Mutations in a minibinder against a viral coat protein

The target is a coat protein from Riboviria.

Target sequence: MPAMTNLLVKDDANPLVEMTFVPITDTPEPFWRTQIASIPFEGQMRLTQSVIKQKNGGYKITAKLEVPVMETLGASGTSYGYVAPAKVAYVTTAILSVFADKRSTIADRANTLKMMLGLIAGATSTTATGTMNGASAANVYQNSSAPFPLLFTSLVLAS

Starting binder sequence: DSDDAAKELEKEIKETLEDGEEFIEENKDEGIGVLIVIIMAQIDADGKVRILRVLKFVFPHNN

Predicted starting complex, target first:
């Protein structure tokens, strides 16, 4: 079983911000949380994973990421002086669930995962070696014109 | 917590769209090997859940 270690991932900001997901607990399910000093507890990002064997012997494999955004209420350039309490404005949650037949192999699941990740990253390959887009560059997904990044960033369907 | 984390993210988005529509009718005559469901949703400040995207990708058995 893999150990729970810090998981590092970069966002799509300019400049990029590297998030560290710190292990918090493995019970009832593995759970990681960011510990960003400038952000209150309720604004930290949360990551969990699970695998459930279903009654027909298939698998439901889930990864969930929660990304809160804090309200920016507070000091104004006006004469009000009012500072509102910090609170969560909204939480964006992404869930990826993979349902795999009991006969699926490691290769089946790995191939499917790799294809899915490439597609949602906006990969377009005209060669056998196709590569995933720009994980280390700023604003790659924000500026992408590929159908699947646009689906998530701009909420538009391909046509 | 924000209305019990928006009622446990609307009961984990209706139990992941009723367990992948019961893993698409129990593998639709064994032609389906893998289903991927991607859900992006948002809990607003009022504790309301809004589903932004649901994607389903069906992959056949390799054999």
């Amino acid at each position: 079983m893999p150990a729970m270690t810090n998981l590092l991932v970069k966002d799509d900001a300019n400049p990029l911000v590297e998030m560290t997901f710190v292990p918090i607990t493995d019970t009832p399910e593995p759970f990681w949380r960011t510990q960003i000093a400038s952000i209150p507890f309720e604004g930290q990002m949360r990551l969990t994973q699970s695998v459930i064997k279903q009654k027909n012997g298939g698998y439901k494999i889930t990864a969930k990421l929660e990304v809160p955004v804090m309200e920016t209420l507070g000091a104004s350039g006006t004469s009000y002086g009012y500072v509102a309490p910090a609170k969560v404005a909204y939480v964006t949650t992404a869930i990826l669930s993979v349902f795999a037949d009991k006969r699926s192999t490691i290769a089946d699941r790995a191939n499917t995962l790799k294809m899915m990740l490439g597609l949602i990253a906006g990969a377009t390959s005209t060669t056998a070696t196709g590569t995933m887009n720009g994980a280390s560059a700023a604003n790659v997904y924000q500026n992408s014109s590929a159908p699947f990044p646009l689906l998530f960033t701009s909420l538009v369907l391909a046509s | 917590d924000s209305d019990d984390a928006a009622k446990e993210l609307e009961k984990e988005i209706k139990e992941t769209l009723e367990d992948g529509e019961e893993f698409i009718e129990e593998n639709k005559d064994e032609g389906i090997g893998v289903l991927i469901v991607i859900i992006m949703a948002q809990i607003d400040a009022d504790g309301k859940v809004r589903i932004l995207r649901v994607l389903k990708f069906v992959f056949p058995h390799n054999n």

All structures and outcomes described here are computational predictions, judged at the binding interface, and none is measured.

Trial 1. The F23D, I36A and M40N mutations together seem to hurt predicted binding severely. In the parent sequence, binder F23 lies against target F99, A100 and D101, binder I36 sits among target L96, V98, T112 and M116, and binder M40 meets target T92 and F152. The variant cannot be placed reliably on the target. Losing so much hydrophobic surface is a likely cause, though no single mutation can be blamed.

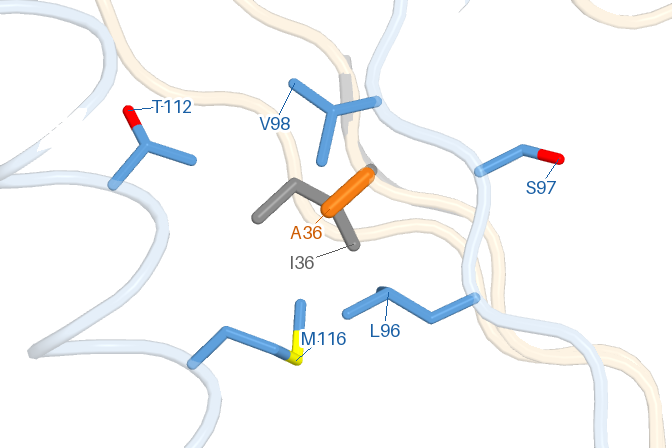
Binder I36A beside target L96, V98, T112 and M116, with the old side chain in gray, the new one in orange and target residues in blue. These views use one predicted model apiece and draw its polar contacts as dashes; the text follows the consensus of the predictions, so the two can differ.

Trial 2. According to the prediction, N27A, M40I and L55K make the binder worse at holding the target, and its position becomes uncertain. L55, on the binder's second strand, normally rests against target F148, L151 and F152, a helical patch that would offer little to a charged lysine. The branched isoleucine at binder position 40 may also fit poorly, while binder N27 has only a faint contact with target D101 to lose.

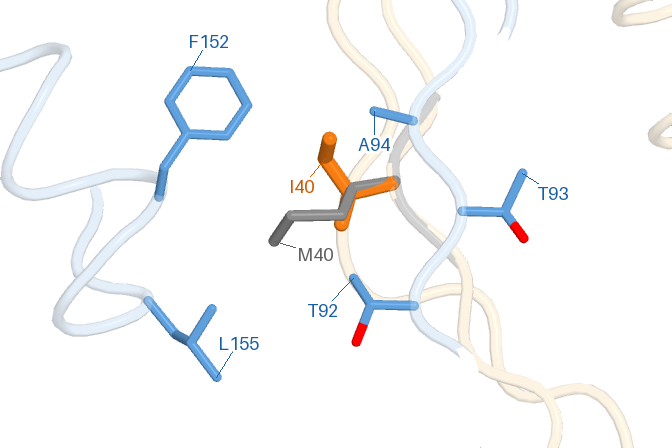
Binder M40I beside target T92, A94 and F152.

Trial 3. Computationally, the binder carrying L35K, I39L and I43K binds comparably to the parent sequence, which is retained. These positions on the binder's first strand keep their backbone hydrogen bonds to target F99, I95 and V91, respectively. Strand pairing uses main-chain atoms, which may explain why even lysine is tolerated at 35 and 43.

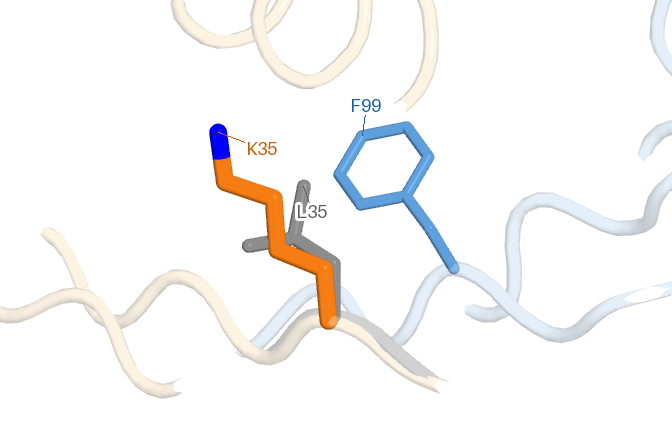
Binder L35K beside target F99.

Trial 4. E30D leaves the design an equally good binder in the model and is not carried forward. Aspartate is shorter than glutamate but has the same charge, and this binder loop position still forms its salt bridge with target R103.

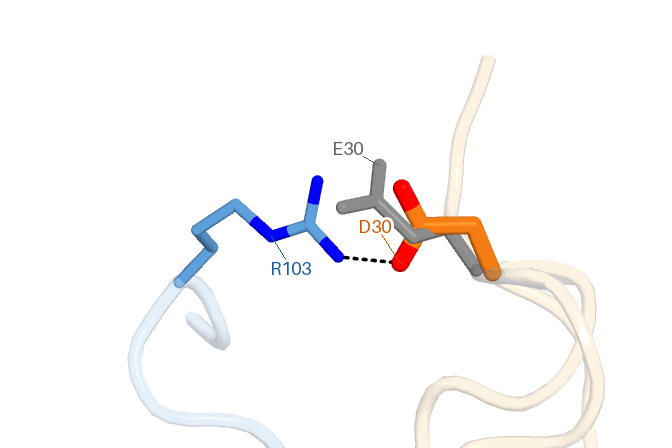
Binder E30D beside target R103.

Trial 5. If F59I is introduced, the predicted verdict for binding is no real change, and the parent sequence stays. Binder F59, on the second strand, leans on target T112 and M115, whereas isoleucine only grazes T112. Nearby, binder H61 loses contact with target D101. Neither that contact nor the ring at 59 appears essential here.

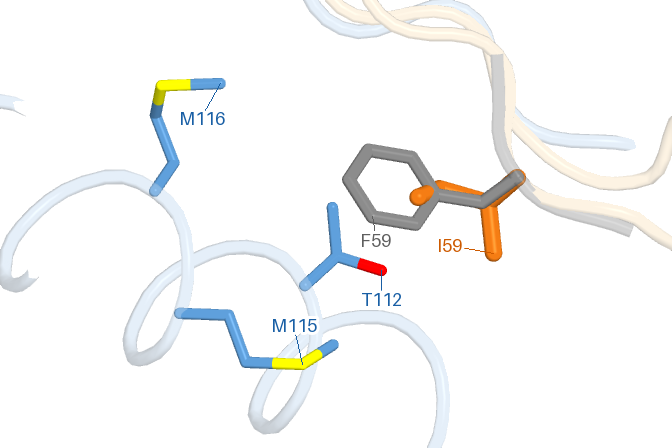
Binder F59I beside target T112, M115 and M116.

Trial 6. The F23Y, V34H and Q42I mutations seem to do little to predicted binding and are not kept. Binder Y23 adds hydrogen bonding to the target backbone at F99 and D101. Binder H34 reaches target A100 and D108 and hydrogen-bonds to T112. However, binder I42 cannot make the glutamine's hydrogen bond to target T92, and binder H61 loses its bonds to target D101 and R103, so gains and losses may cancel.

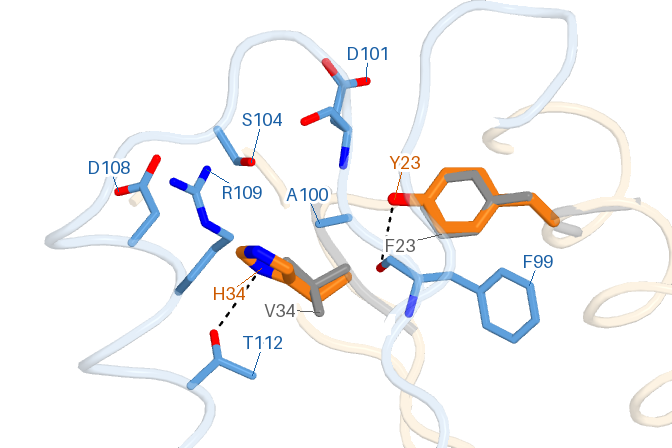
Binder V34H and F23Y beside target F99, A100, D101, D108 and T112.

Trial 7. According to the prediction, L35F, D44M and N62S make the binder no better or worse at holding the target. Binder F35 meets target F99 much as leucine does, binder M44 settles against target Y90, and binder S62 hydrogen-bonds to target D108. These additions at the margins of the site bring no evident benefit, and the parent sequence is unchanged.

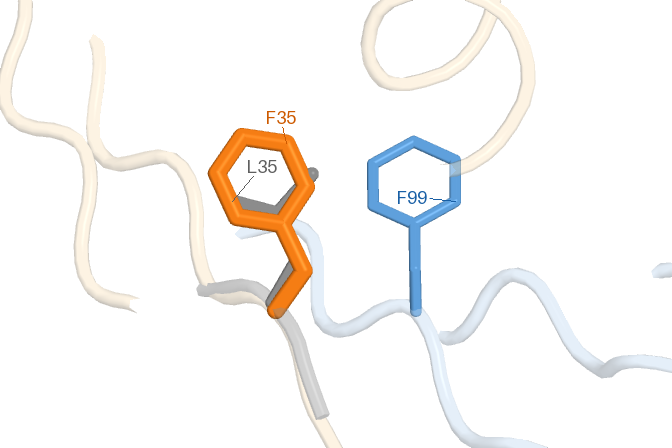
Binder L35F beside target F99.

Trial 8. Computationally, the binder carrying R53F binds far more favorably than the parent sequence. On the binder's second strand, arginine lies along target L151 and L155 and hydrogen-bonds to the L155 backbone. Phenylalanine gives up that bond, keeps both leucine contacts and adds target F152, while packing shifts around binder I38 and M40. A nonpolar ring probably suits this greasy patch because it can be buried without the cost of stripping water from a charge. The gain belongs to R53F alone, which joins the parent sequence.

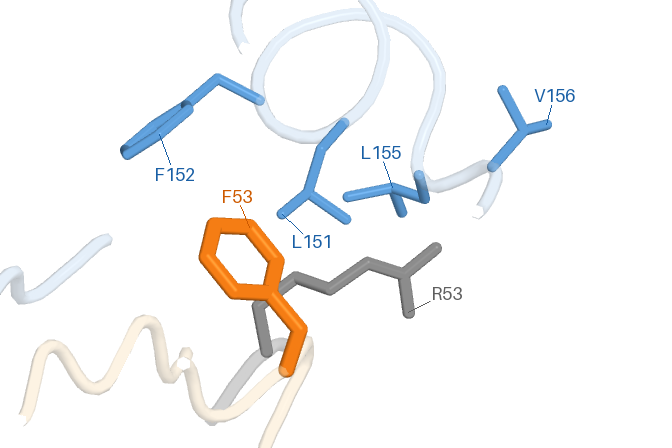
Binder R53F beside target L151, F152 and L155.

Trial 9. E30G, F53A and N62H leave the design a weaker binder in the model. Binder A53 still touches target L151 and F152 but no longer reaches L155. Binder G30 loses the salt bridge to target R103, and binder H62 loses the hydrogen bond that asparagine makes to target D108 in this parent. Each mutation removes an interaction, so any could contribute.

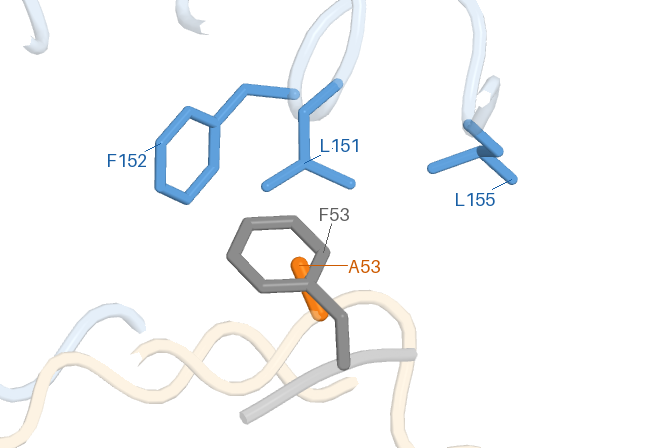
Binder F53A beside target L151, F152 and L155.

Trial 10. If E26L, N27Q and Q42I are introduced, binding is expected to stay about the same, and none is adopted. The longer binder Q27 gains a hydrogen bond to target D101, while binder I42 trades the bond to target T92 for contact with Y90. Binder L26 merely brushes target N56. As in trial 6, the T92 bond seems dispensable, at least when other polar contacts appear.

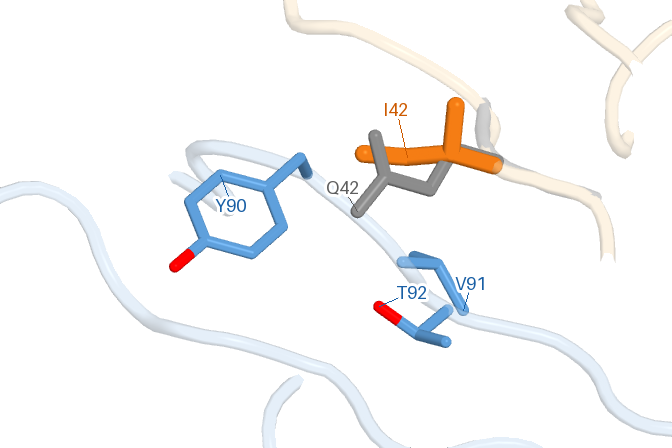
Binder Q42I beside target Y90, V91 and T92.

Trial 11. The V34L, I38F and I43L mutations seem to help predicted binding. All lie on the binder's first strand. At 34, leucine keeps target T112 and extends to A100 and R109. At 38, where isoleucine meets only target L96, phenylalanine spreads across A94, I95, L96 and F152. Binder L43 simply preserves the backbone bond to target V91. Fuller packing between the target's strand and helices is a plausible explanation, though the contributions are not separated. All three enter the parent sequence.

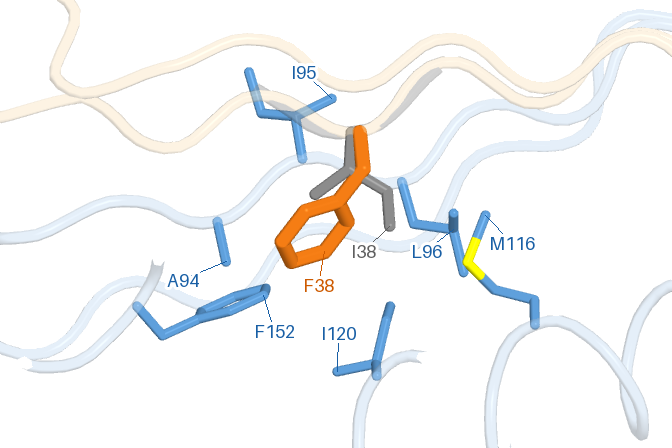
Binder I38F beside target A94, I95, L96 and F152.

Trial 12. According to the prediction, G33K, I36Y and D44I make the binder much worse at holding the target. No dependable bound arrangement emerges, so only the old contacts offer clues. Binder I36 sits against target T112 and M116, where tyrosine may be too bulky. Binder G33 pairs with the backbone of target D101 and may need glycine's small size or flexibility. Binder D44 has little contact to lose.

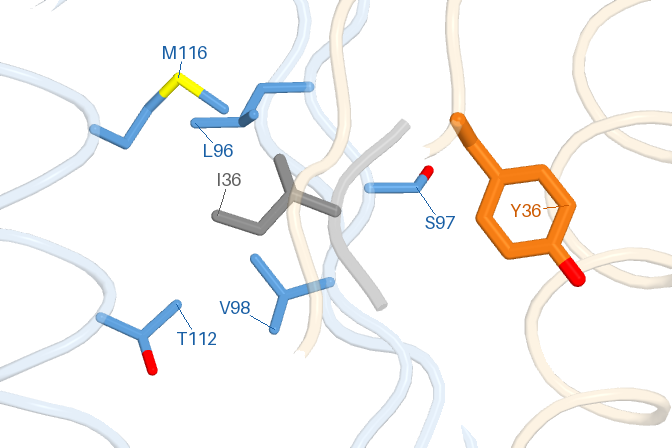
Binder I36Y, laid onto the parent's pose, beside target L96, V98, T112 and M116.

Trial 13. Computationally, the binder carrying F38I, M40F and L43M binds about as well as the parent sequence, which stays in place. Binder I38 withdraws from target A94, I95 and F152 and touches L96, M116 and I120, while binder F40 covers target T92, A94 and F152. Binder M43 adds side-chain contact with target V91. A ring at 40 may compensate for the one removed at 38, since they reach overlapping surfaces.

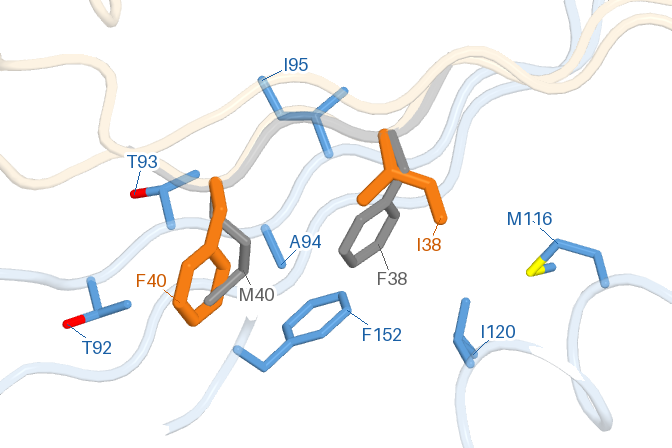
Binder F38I and M40F beside target T92, A94, M116, I120 and F152.

Trial 14. E12D, M40Q and Q42M leave the design a far weaker binder in the model. Binder Q40 touches target T92 in place of A94 and F152, suggesting that a polar amide is a poor substitute for methionine on this nonpolar surface. Binder M42 loses the hydrogen bond to target T92, a loss tolerated in trials 6 and 10. Binder D12 keeps the salt bridge to target K64 but leaves I95. Position 40 is the leading suspect, though it is not isolated.

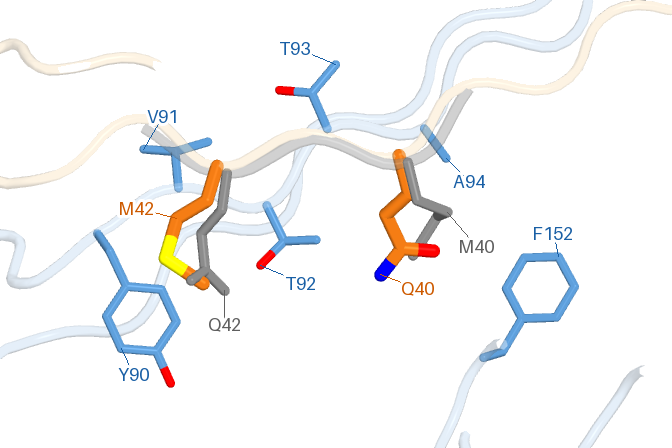
Binder M40Q and Q42M beside target Y90, T92, A94 and F152.

Trial 15. If Q42S, L43F and F53P are introduced, the predicted verdict is a large impairment. Binder P53 still contacts target L151, F152 and L155, so its partners alone do not explain the drop. Proline offers less surface and lacks a backbone amide hydrogen, which could disturb the second strand. Binder F43 keeps its pairing with target V91, but binder S42 loses its hold on target Y90 and T92, and binder L34 and M40 also shed contacts.

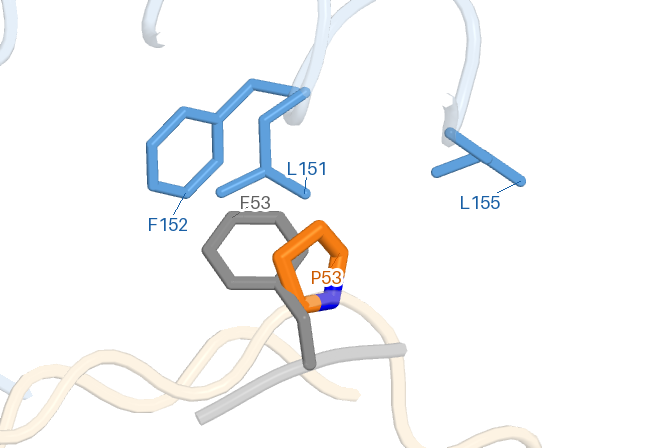
Binder F53P beside target L151, F152 and L155.

Trial 16. The F23M, N27Y and M40W mutations seem to hurt predicted binding. Binder M23 loses the ring's contact with target F99 and A100, and binder Y27 finds no lasting partner. Binder W40 touches target T92, A94 and F152, just as phenylalanine does in trial 13. The cost may come from position 23, or from tryptophan crowding that the contacts do not reveal.

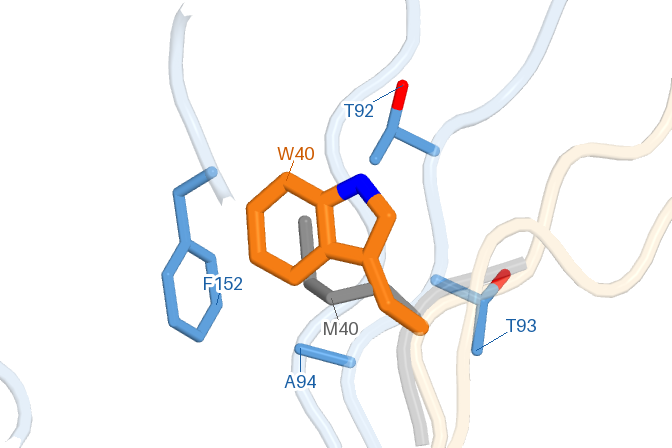
Binder M40W beside target T92, A94 and F152.

Trial 17. According to the prediction, E12Y, F59Q and H61K make the binder worse at holding the target. Binder Y12 lies against target T62, K64 and I95 but forfeits the salt bridge to K64. Binder Q59 exchanges contact with target M115 for a hydrogen bond to T112. Binder K61 forms a salt bridge with target D101, yet brings its positive charge close to target R103. Poorer charge matching overall is a reasonable reading.

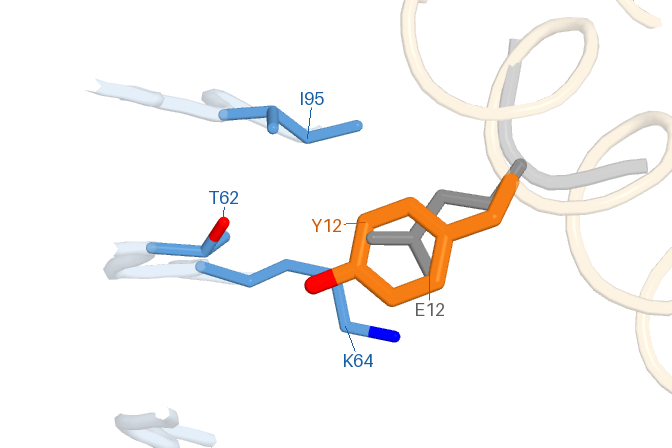
Binder E12Y beside target T62, K64 and I95.

Trial 18. Computationally, the binder carrying E26D, E30D and H61F binds more favorably than the parent sequence. Binder F61, just past the second strand, gives up histidine's hydrogen bond to target R103 and rests against both D101 and R103, perhaps benefiting from the attraction between aromatic rings and arginine. Binder D30 keeps its salt bridge to target R103, binder D26 skims target N56, and binder N27 gains a hydrogen bond to target D101. E30D alone is neutral in trial 4, which tentatively points to the other mutations. All three are carried forward.

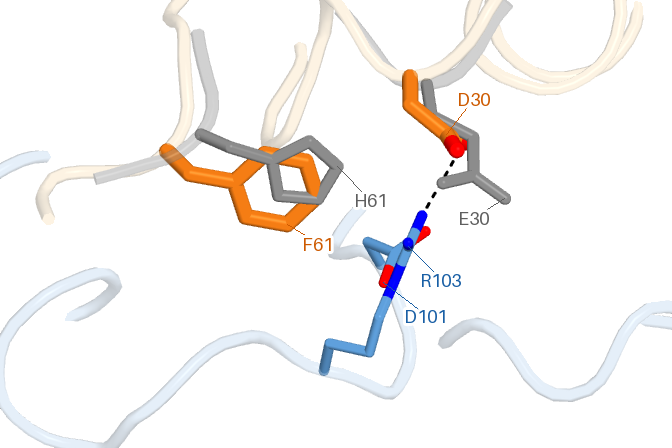
Binder H61F and E30D beside target D101 and R103.

Trial 19. D19T leaves the design an equally good binder in the model and is not adopted. This binder loop position loses its salt bridge to target K60, and threonine contacts target F99 instead. The exchange may be roughly even, or the bridge may contribute little.

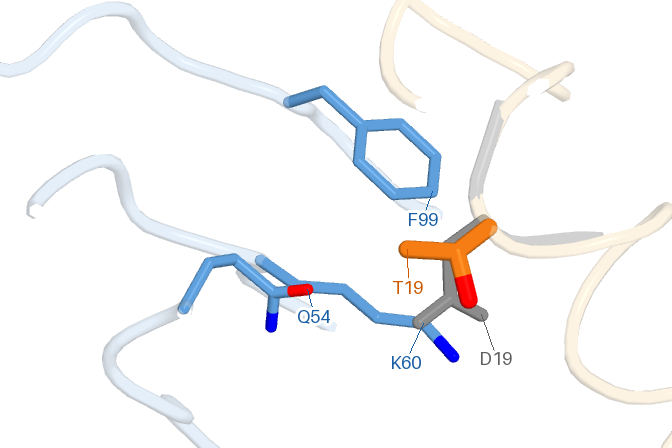
Binder D19T beside target Q54, K60 and F99.

The best design overall comes from trial 18. It carries E26D, E30D, V34L, I38F, I43L, R53F and H61F, has a confidently modelled interface, and is predicted to bind far better than the starting design.

Final binder sequence: DSDDAAKELEKEIKETLEDGEEFIEDNKDDGIGLLIVFIMAQLDADGKVRILFVLKFVFPFNN

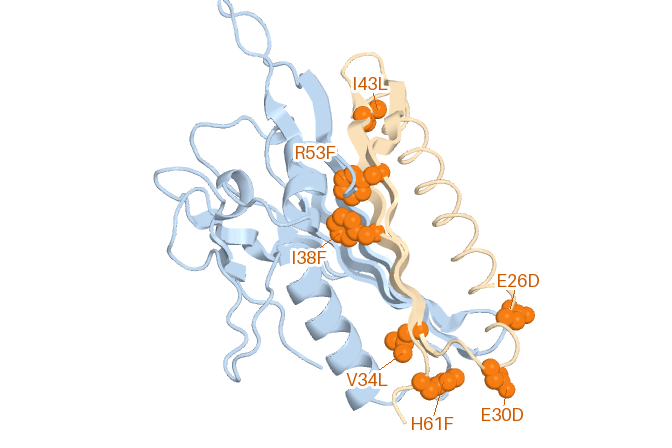
The whole final complex, with the target in pale blue, the binder in pale orange and side chains that differ from the start as orange spheres.

The predictions favor a binder whose residues 33 to 45 pair, backbone to backbone, with target residues D101 to A89. Binder positions 35, 39 and 43 contribute largely through that pairing and accept varied side chains. Binder positions 34, 36, 38 and 40 pack between the target's strand and helices and do best with hydrophobic residues: leucine at 34, isoleucine at 36, and phenylalanine at 38 with methionine at 40, although moving the ring to 40 appears comparable.

The clearest single preference is phenylalanine at binder position 53, against target L151, F152 and L155. Binder L55, F57 and F59 continue the nonpolar cover along the target's helices, with isoleucine acceptable at 59. Around this core, the favored design places aromatic rings at binder position 23, by target F99, and at 61, by target D101 and R103. Acidic residues at binder positions 12 and 30 answer target K64 and R103.

The warnings all come from combined mutations and are less certain. The predictions disfavor variants with polar or charged residues at binder positions 40 and 55, a much smaller or larger side chain at 36, alanine or proline at 53, no ring at 23, or lysine at 33 or 61.